Designing a minibinder for Flavobacterium adenylate cyclase 2

The target is adenylate cyclase 2 from Flavobacterium, possibly a single domain of it: MKYSSILQIDDDLDDCDFFKDALEGVSECTYMAIHNPLLVLGELRKLKYTPDLILLDINMPKMSGATLLQLLRKENSIKNIPVIIFSTSPYSEKEKTDLLNVLAYITKPNTFQELTLKIKQLLEI

The starting binder is: SRRRRRQRRRIRLYFIYREFVRRVRAGEESLEEILREVQEQRERVVEEERREGDEEGVREARRFFRRLRRRLRELDRERRRRQ

Backbone model:
């Protein structure tokens, strides 16, 4: 597998549960979700945990994903981890310009089968 | 099998979730109308799980729809604030 440990940052508990279910259905990849963007840096420091891929939602009420991405890129132990923007909305070109150093922009699939296939593609399995 | 029933349930619930979220974000229908349809879907899903004797499935469905209604209200408030 290309990635063995995924951190999903998304305030939507159901989207996270669906993603986890699909991921566990096709792989042994380790998974963690953080639902409050304000807690992400603290949680990562306390756990001494280093994911090898971050899925980041942009449209989070307490802190935008763009703001969080900038904070992550300043943290030496985390700043080089690949980030995929994984959101329900298409992005403007201006928003993409503000989200530099991301691996990809992926719109959340509309069916569970597509979600599963996207995960297989992502993990190269 | 239990694994196949759980998988079919997840497939169905995901579709329901994505569809209602899309409708609330589109803003072309009242939240009240959408929530009424959510309640109808809840009744159908719960009834099917009960008919299959899947008590865990019933609990999962009820929890899912409770969270979905909460999420749809949040999304509606966020959409209206931005407009």

All structures and binding effects described here are computed predictions, not laboratory measurements.

1. What happens with histidine in place of the binder's Arg71, which forms salt bridges with the target's Asp11 and Asp12? The mutation is predicted to diminish binding, and no reliable pose emerges. Histidine is shorter and mostly neutral, so it probably cannot serve this acidic loop as arginine does.

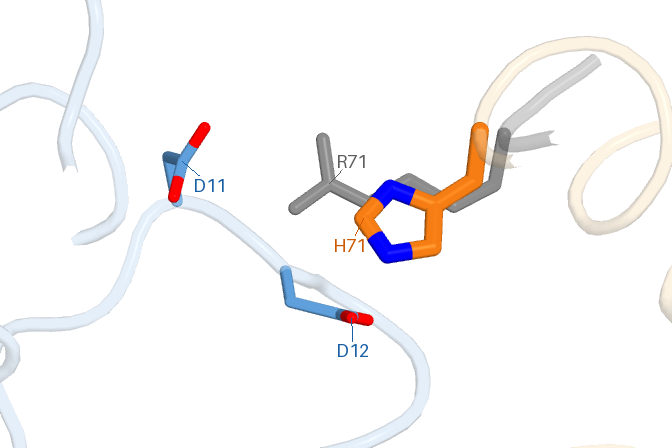
Histidine in place of Arg71 near the target's Asp11 and Asp12, with the old side chain gray, the new one orange and target residues blue. The close-ups each come from a single predicted structure, whose polar contacts are dashed; the text follows the consensus of the predictions, so the two can differ.

2. The binder's Arg6 pairs with the target's Asp21, while its Tyr14 lies against target residues Phe18, Pro109 through Phe112, and Leu115, hydrogen-bonding to the Pro109 backbone. What if serine replaces both? The result is a poorer predicted binder with an uncertain placement. Losing the broadly contacting ring seems costly, though the lost salt bridge may also matter.

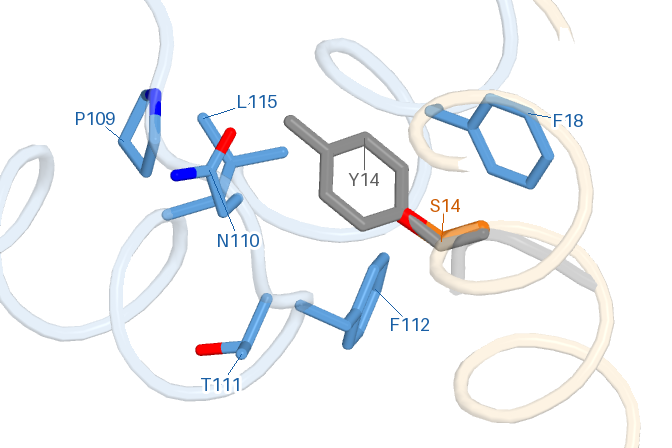
Serine in place of Tyr14, overlaid on the earlier pose, with the target's Phe18, Pro109 and Phe112.

3. How does the binder fare with tyrosine in place of Phe64, which rests on the target's Phe18, and aspartate in place of Glu78, which grazes the target's Pro61? Predicted binding diminishes, and the model cannot settle on a pose. An added hydroxyl may fit poorly beside the target's carboxylates, but neither mutation is tested alone.

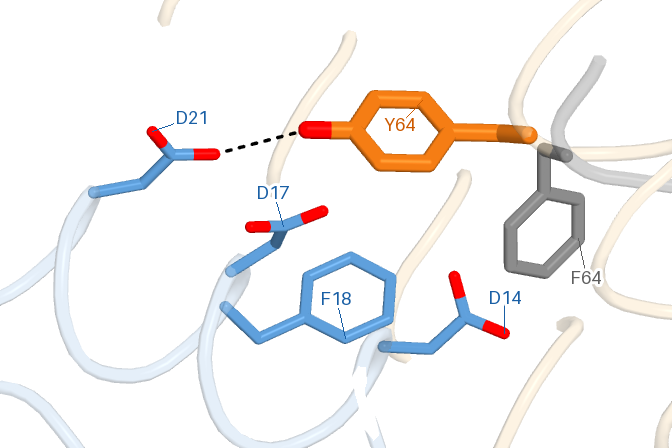
Tyrosine in place of Phe64, with the target's Asp14, Asp17, Phe18 and Asp21.

4. The binder's Tyr17 hydrogen-bonds to the target's Asp12 and Asp15 and lies against its Asp14, Asp15 and Phe18. What does serine in its place do? It is predicted to diminish binding, leaving no dependable pose. Serine is probably too short to make these contacts, which this version of the binder appears to need.

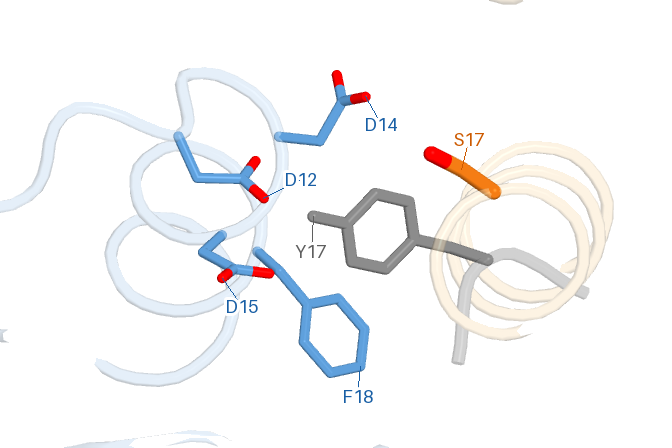
Serine in place of Tyr17, with the target's Asp12, Asp14, Asp15 and Phe18.

5. Both Leu13 and Tyr14 of the binder touch the target's Phe18, and Tyr14 also meets the target's Pro109 loop. What follows from phenylalanine in place of Leu13 and leucine in place of Tyr14? This is a poorer predicted binder, with no trustworthy placement. Leucine lacks tyrosine's hydrogen-bonding hydroxyl, and phenylalanine may crowd its neighbors; either could be responsible.

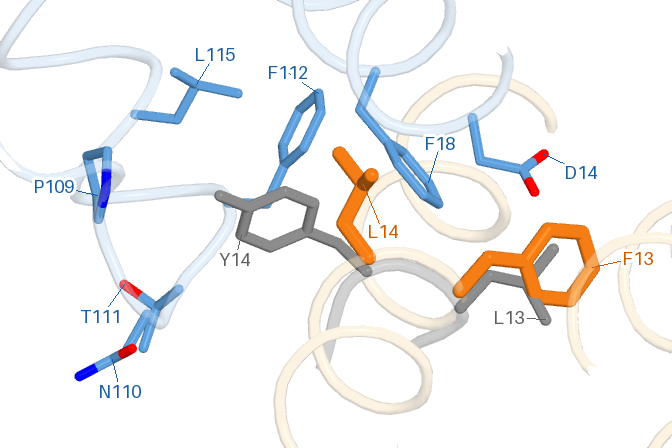
Phenylalanine in place of Leu13 and leucine in place of Tyr14, overlaid on the earlier pose, with the target's Phe18, Pro109 and Phe112.

6. What about glycine in place of the binder's Arg25, which hydrogen-bonds to the target's Thr88, plus glutamine in place of its Glu78, at the fringe near the target's Pro61? The pair is predicted to boost binding and becomes the baseline. Gly25 makes no lasting contact, Gln78 still only brushes Pro61, and the binder's Arg18 now lies against the target's like-charged Lys108. These contacts do not explain the gain.

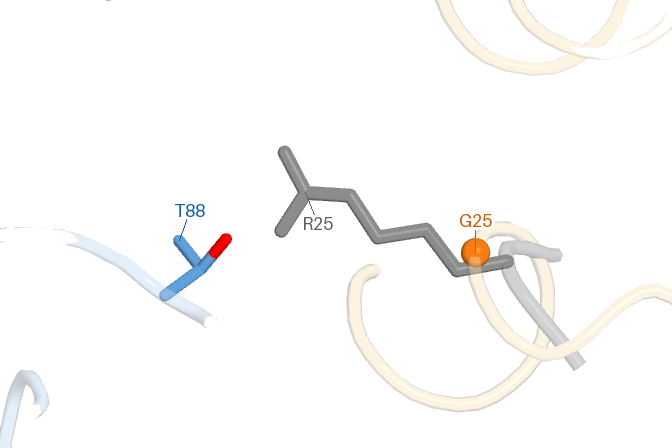
Glycine in place of Arg25, with the target's Thr88.

7. The binder's Arg10 forms a salt bridge with the target's Asp21. How does leucine in its place compare? It gives a better predicted binder and is kept. Leu10 nestles against the target's Phe18, Phe112 and Asp21, while the binder's Arg18 loses its side-chain contacts with the target's Lys108 and Asn110. Covering aromatic surface probably outweighs the salt bridge, and relief of charge repulsion may help.

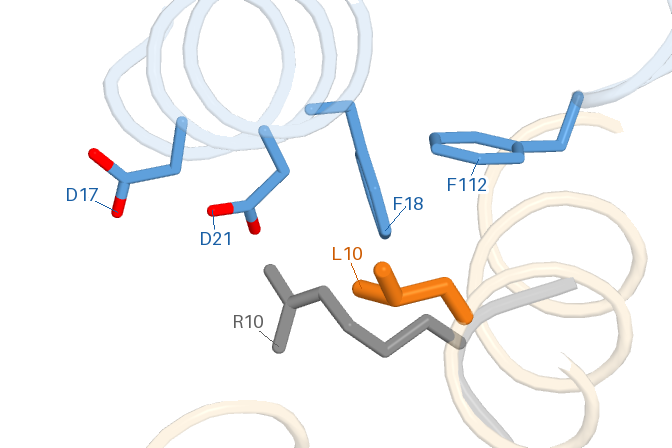
Leucine in place of Arg10, with the target's Asp17, Phe18, Asp21 and Phe112.

8. The binder's Leu10 and Leu13 both rest on the target's Phe18, with Leu10 also reaching its Phe112 and Asp21. What happens with tyrosine in place of Leu10 and phenylalanine in place of Leu13? Predicted binding diminishes sharply, and no credible pose remains. One or both rings may be too bulky for the space around Phe18.

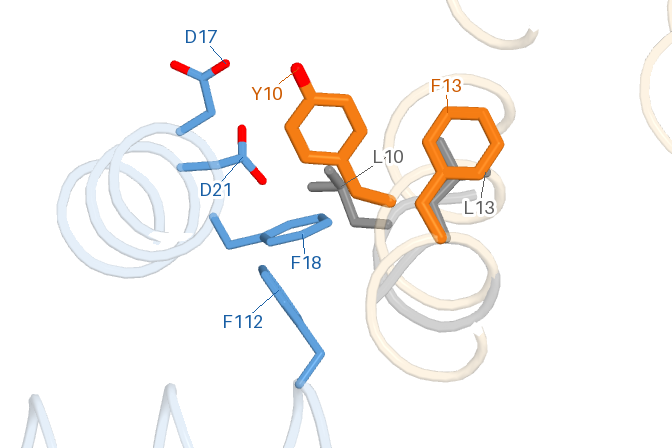
Tyrosine in place of Leu10 and phenylalanine in place of Leu13, with the target's Phe18, Asp21 and Phe112.

9. What comes of valine in place of the binder's Leu13, on the target's Phe18, and tyrosine in place of its Arg67, which pairs with the target's Asp14 and Asp17? The variant is a far poorer predicted binder that cannot be placed reliably. Tyrosine removes a positive charge facing acidic residues, and the shorter valine may also loosen the packing.

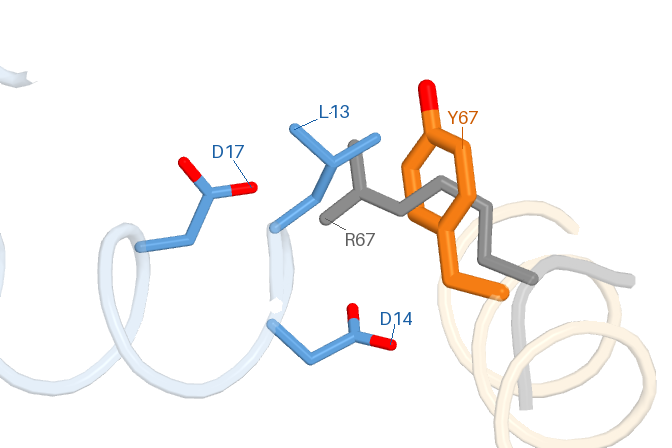
Tyrosine in place of Arg67, overlaid on the earlier pose, with the target's Leu13, Asp14 and Asp17.

10. The binder's Tyr17 hydrogen-bonds to the target's Asp12 and Asp15, and its Arg67 pairs with the target's Asp14 and Asp17. What if methionine takes the place of Tyr17 and valine that of Arg67? Binding is predicted to diminish greatly, with the pose unresolved. Both replacements are nonpolar, which probably leaves these aspartates short of partners.

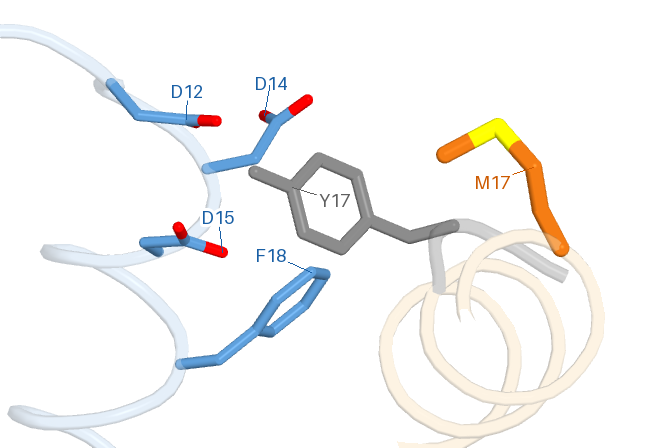
Methionine in place of Tyr17, with the target's Asp12, Asp14, Asp15 and Phe18.

11. In the baseline, the binder's Arg18 hydrogen-bonds to the backbone of the target's Lys108. What does lysine in its place do? The mutation is predicted to boost binding and is carried forward. Lys18 only skims the target's Thr88 and Lys108 through Asn110, while the binder's Arg67 gains a hydrogen bond to the backbone of the target's Leu13. The slimmer side chain may let the binder settle more closely, though the contacts offer little evidence.

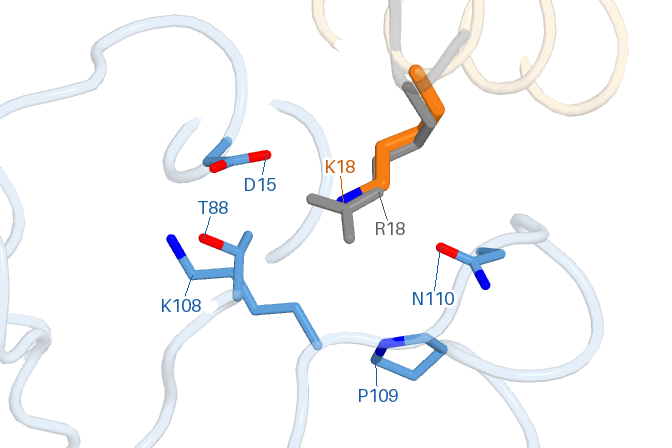
Lysine in place of Arg18, with the target's Thr88, Lys108, Pro109 and Asn110.

12. How does the binder respond to serine in place of Tyr17, hydrogen-bonded to the target's Asp12 and Asp15, together with aspartate in place of Glu33, which has no regular target contact? It becomes a much poorer predicted binder, lacking a reliable pose. Given trial 4, losing the tyrosine is the likelier cause, although aspartate could also weaken the binder's second helix.

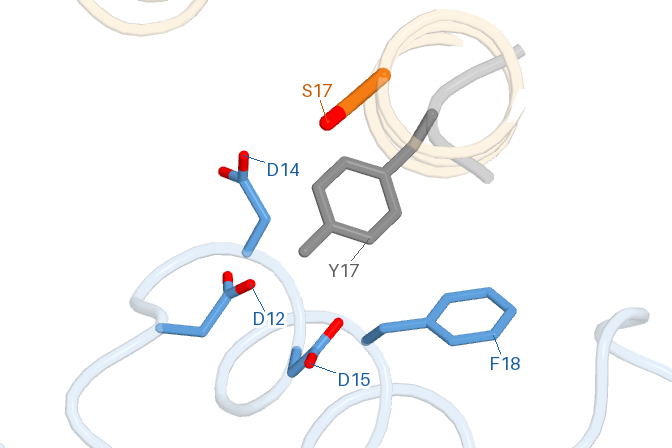
Serine in place of Tyr17, with the target's Asp12, Asp14, Asp15 and Phe18.

13. The binder's Leu10 and Tyr14 both contact the target's Phe18 and Phe112, and Tyr14 bonds to the backbone of its Pro109. What results from arginine in place of Leu10 and leucine in place of Tyr14? Predicted binding diminishes steeply, and the placement is uncertain. This undoes the favorable mutation of trial 7 and removes the tyrosine ring, so both probably contribute.

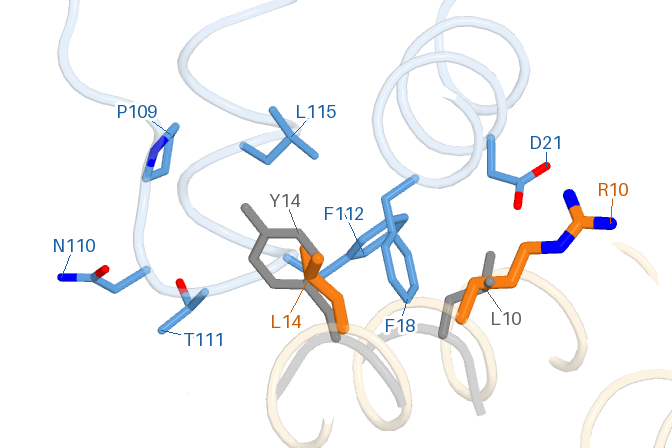
Arginine in place of Leu10 and leucine in place of Tyr14, overlaid on the earlier pose, with the target's Phe18, Pro109 and Phe112.

14. The binder's Val21 has no consistent contact with the target. What does lysine in its place change? It yields a better predicted binder, which becomes the baseline. Lys21 forms salt bridges with the target's Asp12 and Asp15. The binder's Arg71 also regains its pairing with the target's Asp11, and its Tyr17 adds a bond to the target's Asp15 backbone. A long, positive side chain apparently reaches acids that valine cannot.

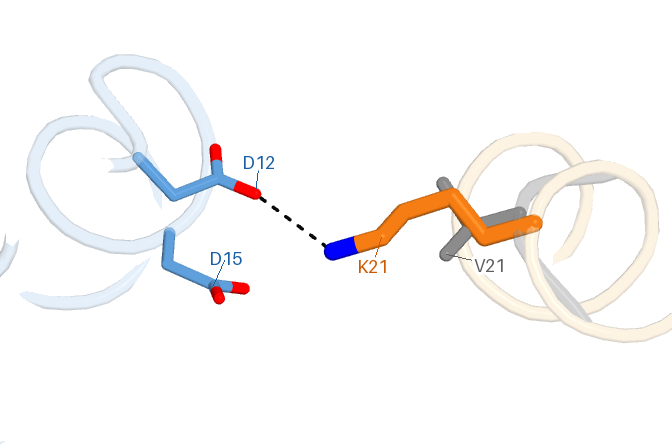
Lysine in place of Val21, with the target's Asp12 and Asp15.

15. What happens with methionine in place of the binder's Arg6, paired with the target's Asp21, and glutamine in place of its Leu10, against the target's Phe18, Asp21 and Phe112? The mutations are predicted to diminish binding. Met6 makes no lasting contact, and Gln10 hydrogen-bonds to Asp21 and touches Phe112 but leaves Phe18. The binder's Lys18 and Arg63 also lose bonds to the target's Pro109 and Asp17, respectively. The new hydrogen bond seemingly cannot offset these losses.

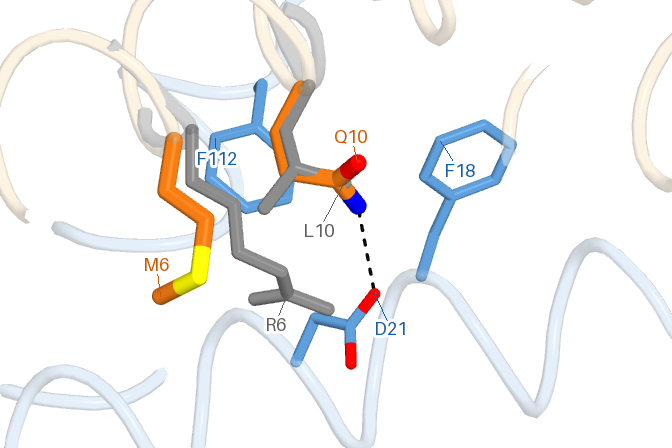
Methionine in place of Arg6 and glutamine in place of Leu10, with the target's Phe18, Asp21 and Phe112.

16. The binder's Arg67 pairs with the target's Asp14 and Asp17 and bonds to the backbone of the target's Leu13. How does leucine in its place fare? It makes a far poorer predicted binder, with no dependable pose. Leucine can form neither salt bridges nor side-chain hydrogen bonds, which suggests that packing alone is insufficient here.

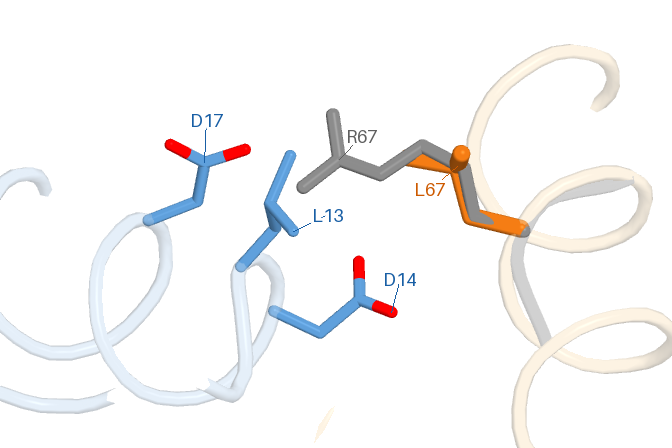
Leucine in place of Arg67, overlaid on the earlier pose, with the target's Leu13, Asp14 and Asp17.

17. What is the effect of arginine in place of the binder's Gly25, which makes no regular target contact? Predicted binding is essentially unchanged, so the baseline keeps glycine. The restored arginine finds no lasting partner either. This hints that Gln78 mattered more in trial 6, although the binder has changed since then.

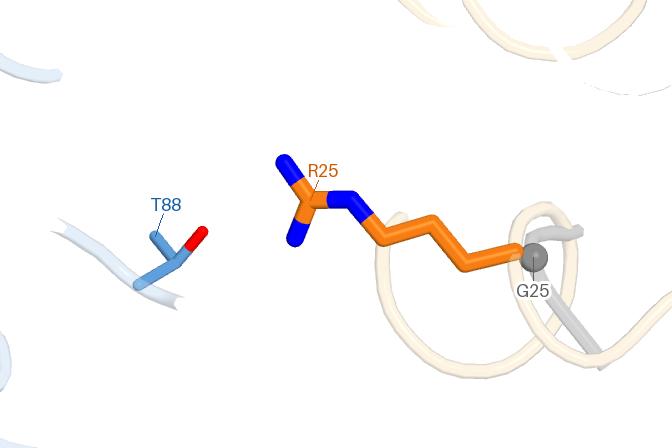
Arginine in place of Gly25, with the target's Thr88.

18. What does tyrosine in place of the binder's Arg67 do on its own, at the site facing the target's Leu13, Asp14 and Asp17? It is predicted to diminish binding severely, and no convincing pose is found. A polar hydroxyl apparently cannot substitute for the positive charge, and this mutation could by itself account for trial 9.

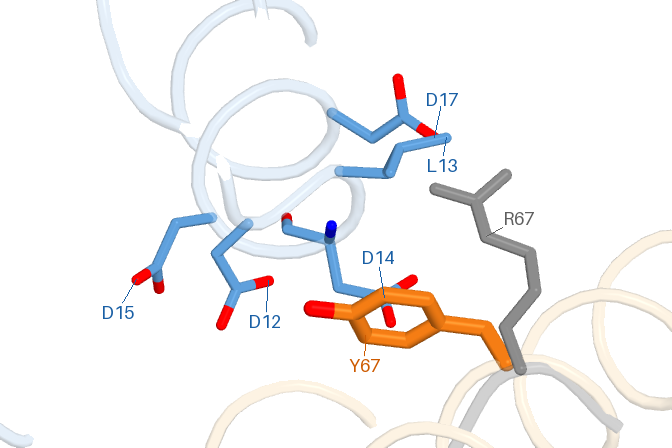
Tyrosine in place of Arg67, overlaid on the earlier pose, with the target's Leu13, Asp14 and Asp17.

19. The binder's Gln7 just grazes the target's Phe112, while its Tyr17 bonds to the target's Asp12 and Asp15 and lies against its Asp14 and Phe18. What follows from leucine in place of Gln7 and serine in place of Tyr17? Together they are predicted to boost binding, and both are kept. Leu7 sits against Phe112, and Ser17 only brushes Phe18. The binder's Tyr14 and Phe64 gain packing against the target's Pro109 and Asp14, respectively, while its Arg67 loses the backbone bond. Unlike in trials 4 and 12, the binder's Lys21 now serves Asp12 and Asp15, perhaps making the tyrosine dispensable. Leu7 may supply the gain, but it is never tested alone.

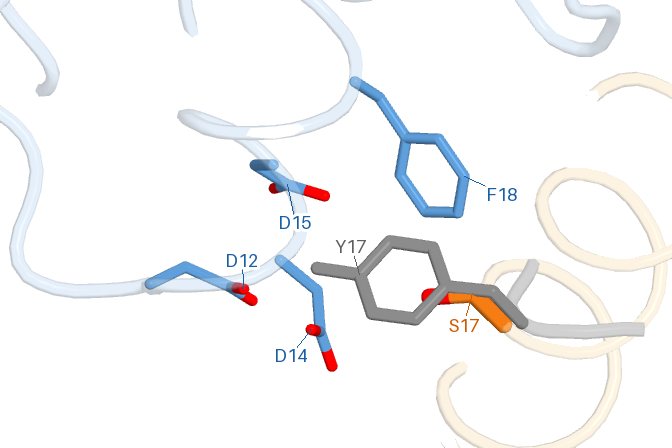
Serine in place of Tyr17, with the target's Asp12, Asp14, Asp15 and Phe18.

The best design carries Leu7, Leu10, Ser17, Lys18, Lys21, Gly25 and Gln78. It has a confidently modelled interface and is a far better predicted binder than the start: SRRRRRLRRLIRLYFISKEFKRRVGAGEESLEEILREVQEQRERVVEEERREGDEEGVREARRFFRRLRRRLRELDRQRRRRQ

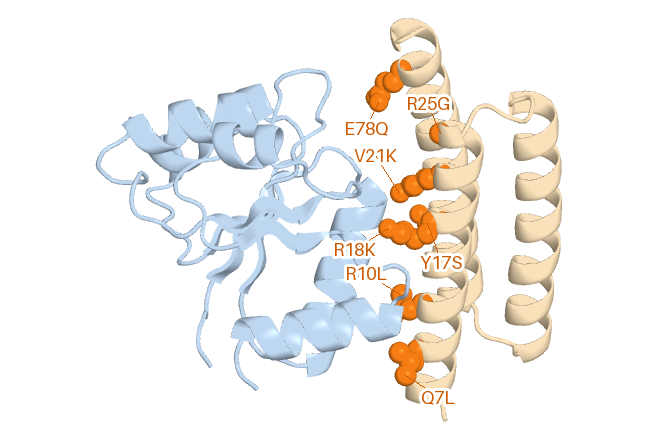
The final complex, with the target pale blue, the binder pale orange and the side chains that differ from the start as orange spheres.

The predictions favor a binder that covers the target's Phe18 and Phe112 with nonpolar side chains. Binder residues Leu7, Leu10, Ile11, Leu13 and Phe64 do this alongside Tyr14, which also hydrogen-bonds to the backbone of the target's Pro109. Leucine is preferred to arginine at binder position 10, and lysine to arginine at 18.

For the target's aspartates, the predictions favor long, positive binder side chains: Arg71 for Asp11 and Asp12, Lys21 for Asp12 and Asp15, Arg67 beside Asp14 and Asp17, and, less certainly, Arg6 for Asp21. They argue against uncharged replacements at binder positions 67 and 71, and against dropping Tyr17 while Asp12 and Asp15 lack a partner such as Lys21. Replacing the binder's Tyr14 or putting rings at its positions 10 and 13 also looks unfavorable, though that evidence comes only from paired mutations.